Mutating a minibinder against a cyanobacterial DUF4258 protein

A tyrosine on a beta strand is the landmark of this site on the target, a DUF4258 domain-containing protein from Cyanophyceae. The site also offers hydrophobic strand residues, a pair of histidines and a serine-rich loop.

Target sequence: MTQHLSDYQNRSIRLSKERLAHILEHPEMVELASQIAKVLQEPQVVRQSSSDRRVQLYYCYYEQSMVGAKWLCVVVKHLPDDALIITAYLTDKIKQGVDLWQNQ

Starting minibinder, 79 residues: MSKELKKLRKKYKKLKEKIEKEAKKIKAKKEKEELELLAEVLEVMAEEDIFEGGSPDYLKKLLKMIKKEFDEIIKKAKQ

A model of the two together, with the target as the first chain:
């Protein structure tokens, strides 16, 4: 059964059971899975993938995850008639990334 | 990128290609669309920015789950 979530631009983004199961395979994501909706609605950073312009990376920083201070990244692919969550994970990488507000 | 991650990224790309080939053979519309989506998951995960953000252990487990999902879709398509 697929969930439909909204992002910060009010786009409908779907999350399938299969994708959620993949995300939850990582134990540190179990406590943060409920935050996926918030990351989509109130991202601190949104970055366009350099490899695929249809892919956007939504980030929020979490200081007290199970593994310490990390960015939660939600990966979304936008298609003409659809948008879907591909995966979500914790990372240090965005600390060195480009601010999408500046669209760099 | 570490040597381990480069090898794992190649495995993602190889599985994506295999899934795409099998999807072309499938006439069952639902299973074909499921395979095409699964290949898109692998394509996105193999992107350099996203792949380097994931741990090797997580990426190995995810690859195993995707292979299992692929096999199950193929089974359904042949029923």
């Amino acid at each position: 059964m697929t969930q439909h979530l909204s992002d910060y631009q009010n786009r409908s983004i779907r999350l399938s059971k299969e994708r959620l199961a993949h995300i939850l395979e990582h134990p540190e994501m179990v406590e943060l899975a409920s935050q996926i909706a918030k990351v989509l609605q109130e991202p601190q950073v949104v970055r366009q993938s350099s490899s695929d312009r249809r892919v956007q990376l939504y980030y929020c920083y979490y200081e007290q995850s199970m593994v310490g201070a990390k960015w939660l990244c939600v990966v979304v692919k936008h298609l003409p008639d659809d948008a879907l969550i591909i995966t979500a994970y914790l990372t240090d990488k965005i600390k060195q990334g480009v601010d999408l507000w500046q669209n760099q | 990128m570490s040597k381990e991650l480069k090898k794992l990224r190649k495995k993602y790309k190889k599985l994506k290609e295999k899934i795409e080939k099998e999807a072309k053979k499938i006439k069952a519309k639902k299973e074909k669309e499921e395979l095409e989506l699964l290949a898109e998951v692998l394509e996105v995960m193999a992107e350099e920015d996203i792949f380097e953000g994931g741990s090797p252990d997580y990426l190995k487990k995810l690859l195993k789950m995707i292979k299992k999902e692929f096999d199950e879709i193929i089974k359904k398509a042949k029923q």

All structures and changes in binding were computed, and none was checked by experiment. Each trial mutated the best design so far, and only predicted improvements were carried forward. Mutated positions belong to the binder, and the residues they touch belong to the target.

The first trial changed V to Y at position 44 in helix 2, where valine rested against the target's V55 and I86. This was predicted to be neutral. The binder shifted, and tyrosine touched V55, L57 and V75 and hydrogen-bonded to S49, without evident benefit.

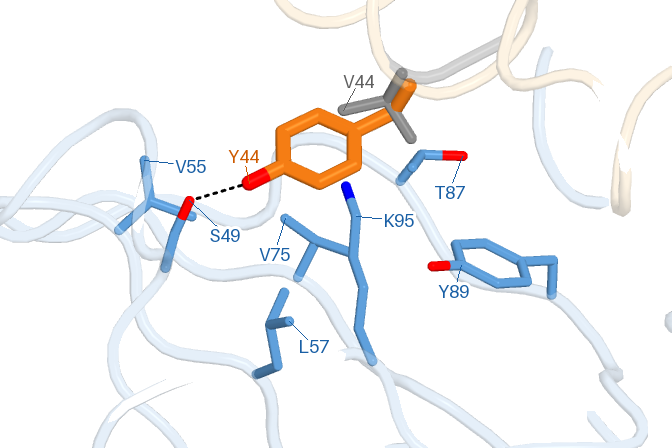
V (gray) to Y (orange) at position 44 near target S49, V55, L57 and V75 (blue), with the old binder overlaid on the new pose. The close-ups each come from a single predicted structure, whose polar contacts are dashed; the discussion ignores those that don't recur across predictions.

Next came G to V at position 54, a loop glycine that grazed the target's Y89. The mutation was expected to enhance affinity greatly and was kept. Valine settled against Y89, and the binder shifted, bringing helix 2 against the target's S51, D52 and T87. Replacing flexible glycine may have steadied the loop.

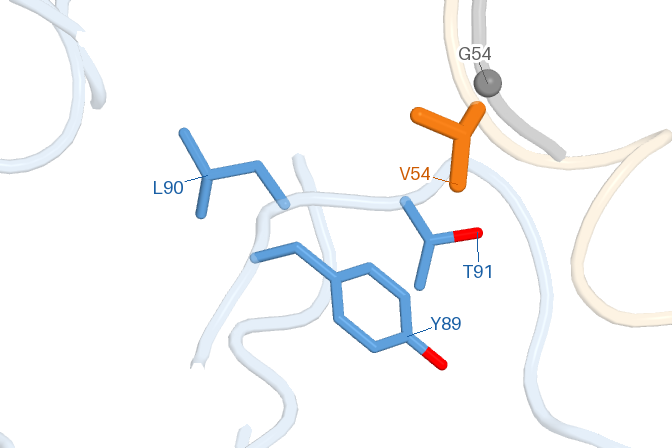
G to V at position 54 near target Y89, L90 and T91, with the old binder overlaid on the new pose.

K to R at position 68 replaced a helix 4 lysine with no lasting target contact. It was predicted to be neutral. Arginine formed a salt bridge with E25, perhaps too exposed to water to add much.

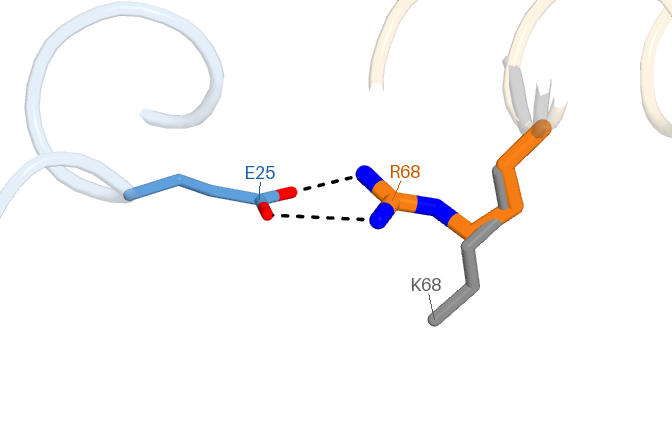
K to R at position 68 beside target E25.

M to I at position 65 altered a helix 4 residue lying against the target's H22, E25 and H26. Predicted to be beneficial, it was carried forward. Isoleucine had the same partners, so its advantage may lie in having less flexibility to lose on binding.

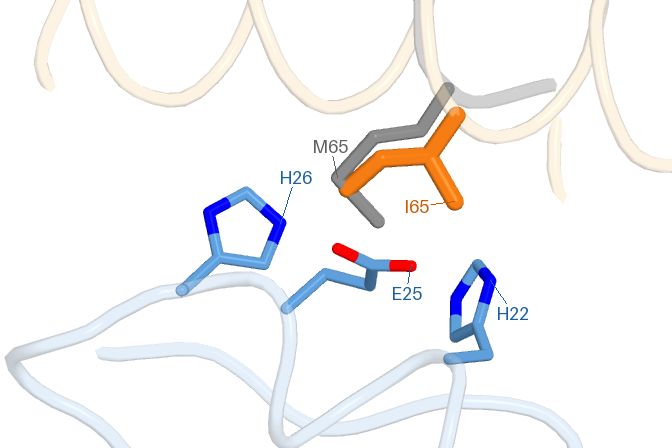
M to I at position 65 beside target H22, E25 and H26.

One trial combined V to S at position 44, I to W at position 50 in helix 3, and K to Y at position 68. The old residues met V55, Y89 and, by now, E25, respectively. The set was predicted to be severely damaging. No reliable pose emerged, so contacts could not explain why.

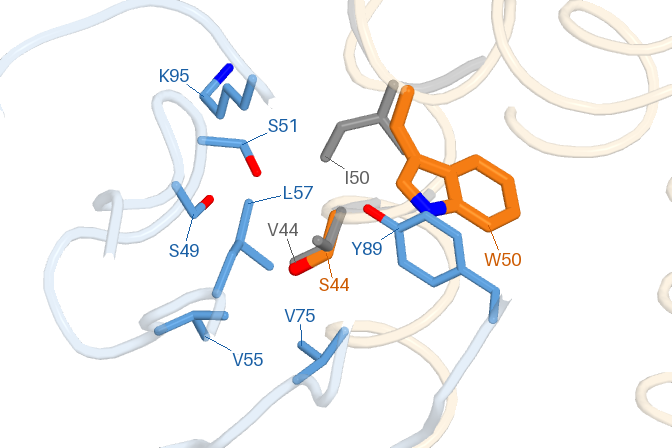
I to W at position 50 and V to S at position 44, overlaid on the earlier pose near target V55, L57 and Y89.

Y to H at position 58 replaced a helix 4 tyrosine that touched the target's H26, E28 and Y89 and hydrogen-bonded to the A88 backbone. Affinity was expected to stay level. Histidine hydrogen-bonded to H26 and E28 instead, plausibly an even trade.

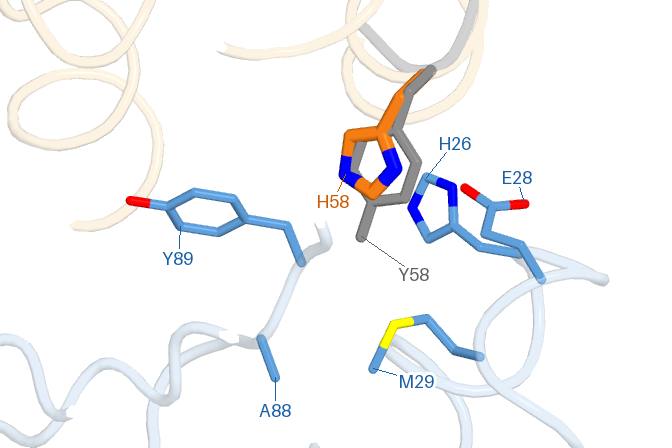
Y to H at position 58 among target H26, E28, A88 and Y89.

E to F at position 40, M to Q at position 45 and K to R at position 61 were tried together. Glutamate had a salt bridge to K77, methionine touched Y89, and lysine met E25 and H26. A large drop in affinity was predicted. Arginine paired with E28, but phenylalanine lost the salt bridge and glutamine only skimmed Y89. Either helix 2 loss could have contributed.

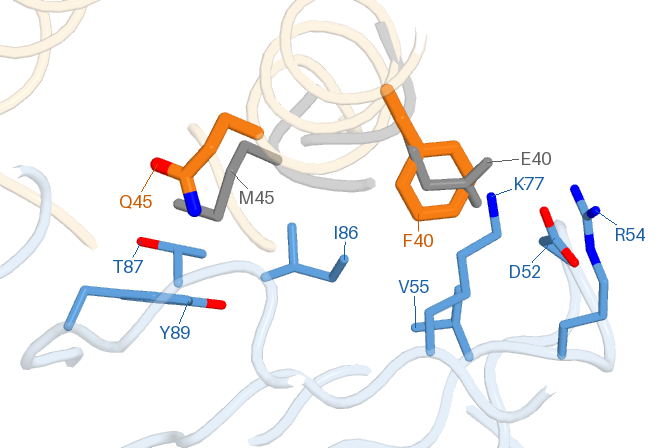
E to F at position 40 and M to Q at position 45 near target K77, I86 and Y89.

K to L at position 61 removed the helix 4 lysine that touched H26 and hydrogen-bonded to the E25 backbone. It was predicted to be tolerated. Leucine still touched H26, and new hydrogen bonding from binder Y58 to that histidine may have compensated.

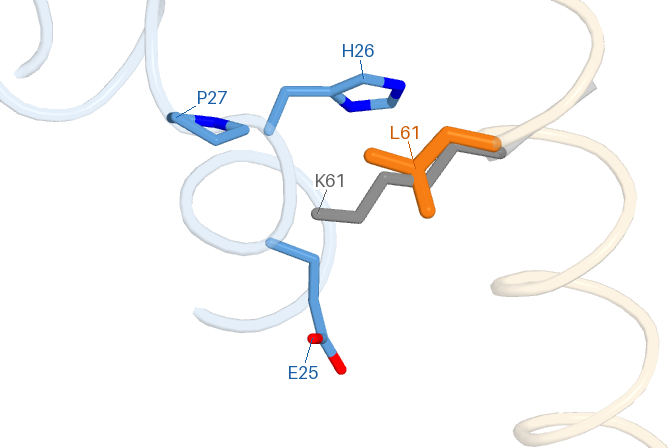
K to L at position 61 beside target E25, H26 and P27.

Another trial joined V to A at position 44, E to L at position 47 and K to R at position 68. Valine touched V55, lysine paired with E25, and the loop glutamate hydrogen-bonded to S49, S50 and S51 while pairing with K95. The combination was predicted to be strongly deleterious. The binder shifted, alanine met I86 and arginine kept E25. Leucine could not reproduce the polar network, a likely but unisolated cause.

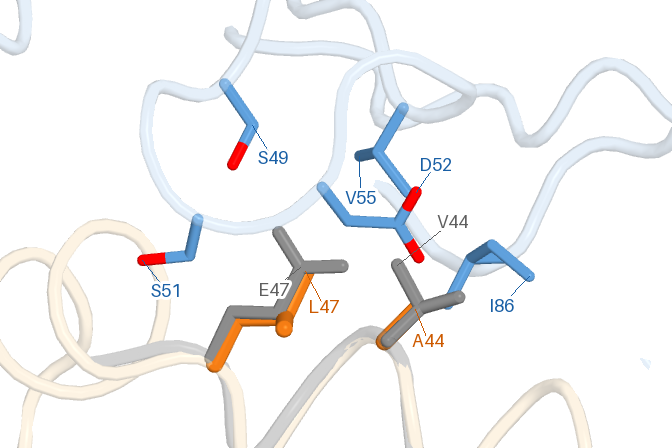
E to L at position 47 and V to A at position 44 near target S51, V55 and I86, with the old binder overlaid on the new pose.

E to Y at position 40 changed only the glutamate that paired with K77 and lay against D52, V55 and I86. It was expected to reduce affinity sharply. Tyrosine hydrogen-bonded to D52, but the salt bridge vanished, and binder E47 lost its hydrogen bond to target S49. The bulky ring probably disturbed how helix 2 was seated.

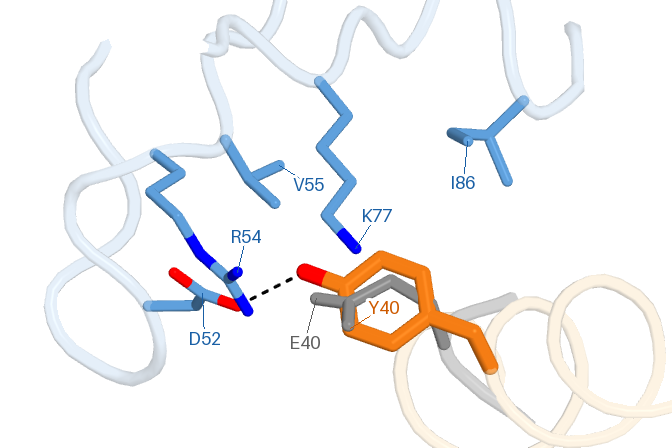
E to Y at position 40 among target D52, V55, K77 and I86.

I to V at position 50 shortened a side chain resting on Y89. The prediction was neutral. Valine still reached the ring, suggesting that the extra carbon was dispensable.

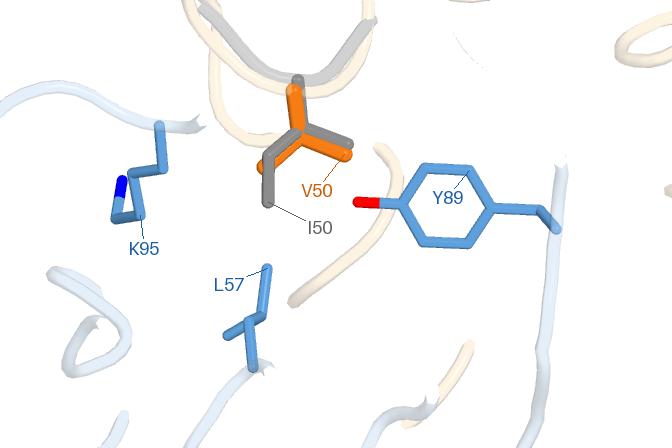
I to V at position 50 near target L57, Y89 and K95.

L to I at position 37 in helix 2 came with K to L at position 61 and L to E at position 62. Binder L37 touched L84 and I86, K61 met E25 and H26, and L62 brushed H22 and H26. The set was predicted to be advantageous, and all three were kept. Isoleucine also reached R19, leucine stayed on H26, and glutamate hydrogen-bonded to both histidines. Since the position 61 mutation had been neutral alone, the other two seemed likelier sources of the gain.

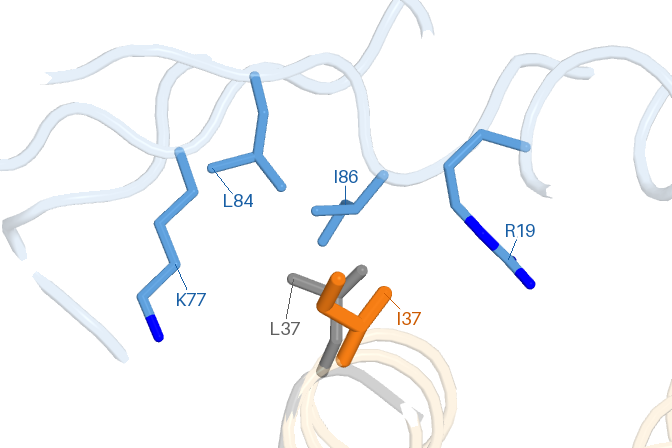
L to I at position 37 near target R19, L84 and I86.

E to R at position 40, I to L at position 50 and E to V at position 52 followed. The glutamates paired with K77 and K93, respectively, and isoleucine touched L57, Y89 and K95. Together they were predicted to be tolerated. Leucine left Y89 and both salt bridges went, but arginine paired with D52, possibly offsetting the losses.

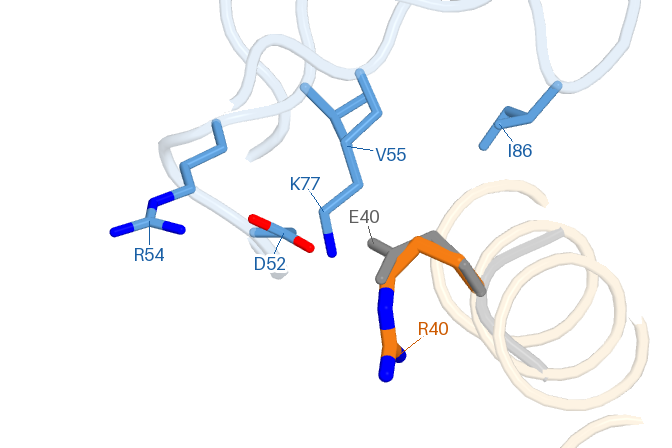
E to R at position 40 near target D52, K77 and I86.

Helix 4 then received E to K at position 62, I to T at position 65 and E to K at position 69. The first two residues had contacted H22 and H26, and the third paired with R19. Affinity was expected to fall steeply. Threonine and binder K69 engaged E25, and K62 kept H22, but these positions lost H26 and R19. Charge reversal and poorer packing may both have hurt.

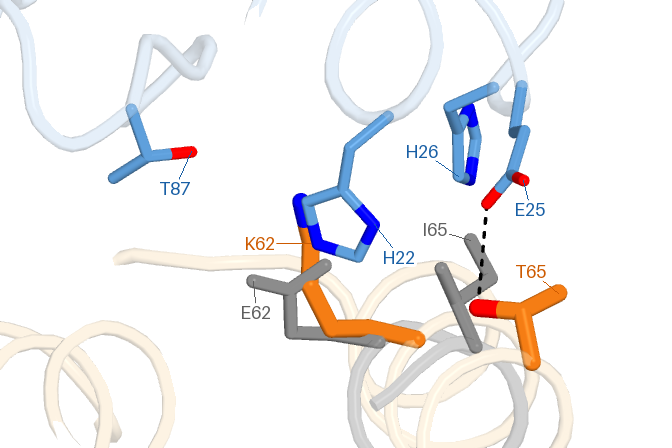
E to K at position 62 and I to T at position 65 near target H22, E25 and H26.

V to S at position 54 exchanged the loop valine lying on Y89. It was predicted to be neutral, although serine only grazed Y89 and T91. This suggested that the earlier gain owed more to removing glycine than to hydrophobic contact.

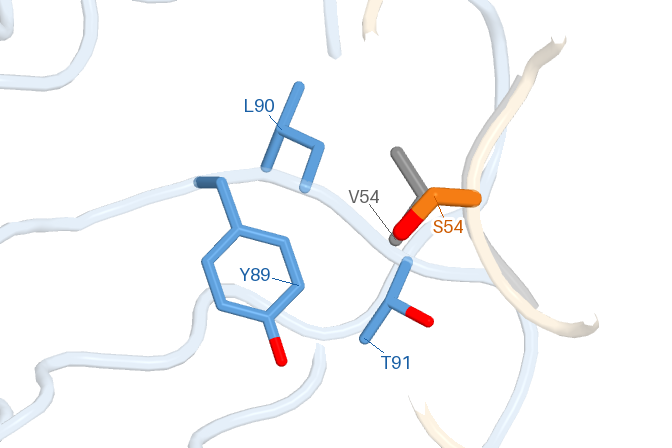
V to S at position 54 near target Y89, L90 and T91.

I to V at position 50, Y to H at position 58 and I to V at position 66 altered residues whose partners included Y89, A88 and H22, respectively. Little change in affinity was predicted. Binder V50 kept only Y89 and V66 scarcely reached H22, while histidine's hydrogen bonds to H26 and E28 perhaps made up the difference.

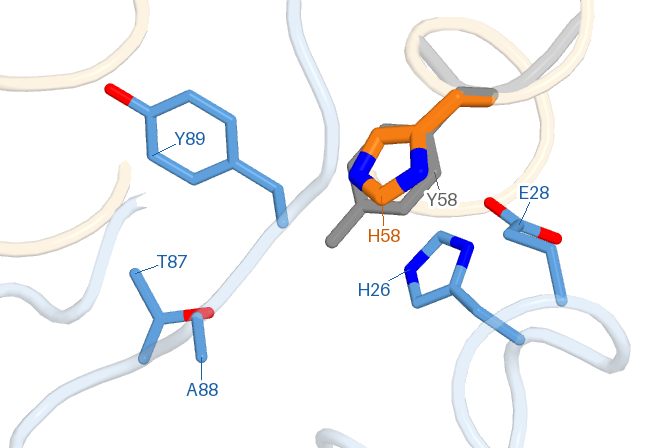
Y to H at position 58 near target H26, E28 and Y89.

E to D at position 34, E to S at position 40 and E to S at position 62 replaced glutamates lying near E18, K77 and the histidines, respectively. These were predicted to be tolerated. Aspartate withdrew from the like-charged E18, binder S40 hydrogen-bonded to K77, and S62 hardly met the histidines. The hydrogen bonds from position 62 therefore appeared inessential.

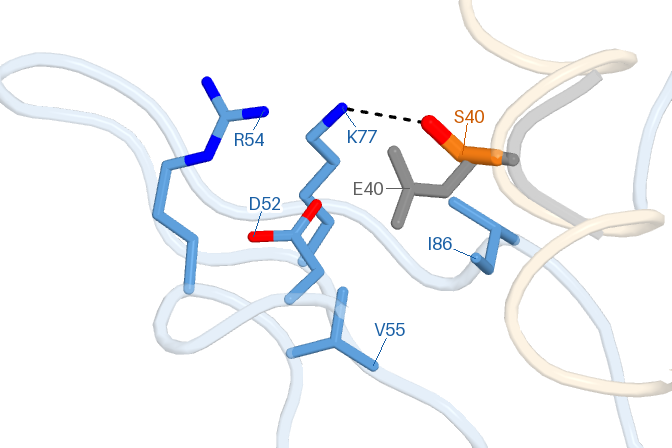
E to S at position 40 near target D52 and K77.

E to R at position 40 was also tried with E to Q at position 47 and L to I at position 61. The old residues engaged K77, the serine loop and H26, respectively. This set was predicted to be highly damaging. Isoleucine kept H26, but arginine sat near positive K77 without pairing with D52, glutamine lost K95 and much of the serine network, and binder I37 lost its packing. Suspicion again fell on position 47, though it was never changed alone.

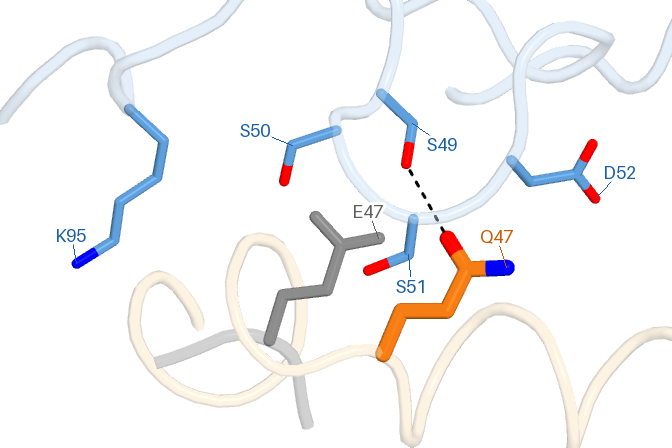
E to Q at position 47 near target S49, S50, S51 and K95.

L to I at position 8, away from the interface in helix 1, accompanied E to D at position 40 and Y to H at position 58, where the old residues bonded to K77 and A88. The outcome was predicted to be neutral. Aspartate kept the salt bridge and histidine again bonded to H26 and E28, which probably preserved the fit.

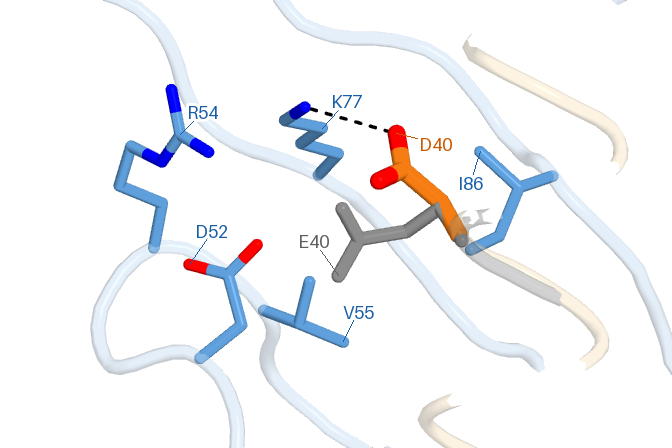
E to D at position 40 near target D52 and K77.

The best design overall carried L to I at position 37, G to V at position 54, K to L at position 61, L to E at position 62 and M to I at position 65. It had a confidently modelled interface and was predicted to bind far better than the start.

Final sequence: MSKELKKLRKKYKKLKEKIEKEAKKIKAKKEKEELEILAEVLEVMAEEDIFEGVSPDYLKLELKIIKKEFDEIIKKAKQ

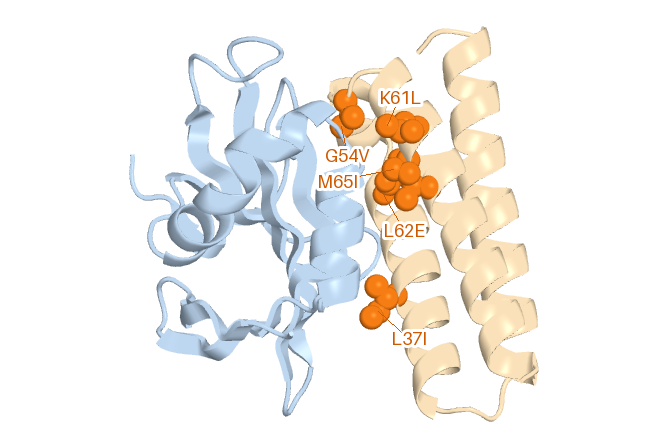
The final complex, with the target pale blue, the binder pale orange and the mutated side chains as orange spheres.

The predictions favor a binder that covers the target's strands with hydrophobic side chains at positions 37, 41, 44, 45 and 50, and has valine or serine rather than glycine at 54, beside Y89. Facing the target's histidines, they favor isoleucine at 65 and accept tyrosine or histidine at 58. Glutamate at 47 appears well suited to the serine loop and K95. Position 40 accepted glutamate and, in some combinations, aspartate, serine or arginine. The predictions argue against an aromatic ring at 40 and, less certainly because the mutations came in groups, against replacing E47, putting lysines at 62 and 69, or combining serine at 44 with tryptophan at 50 and tyrosine at 68.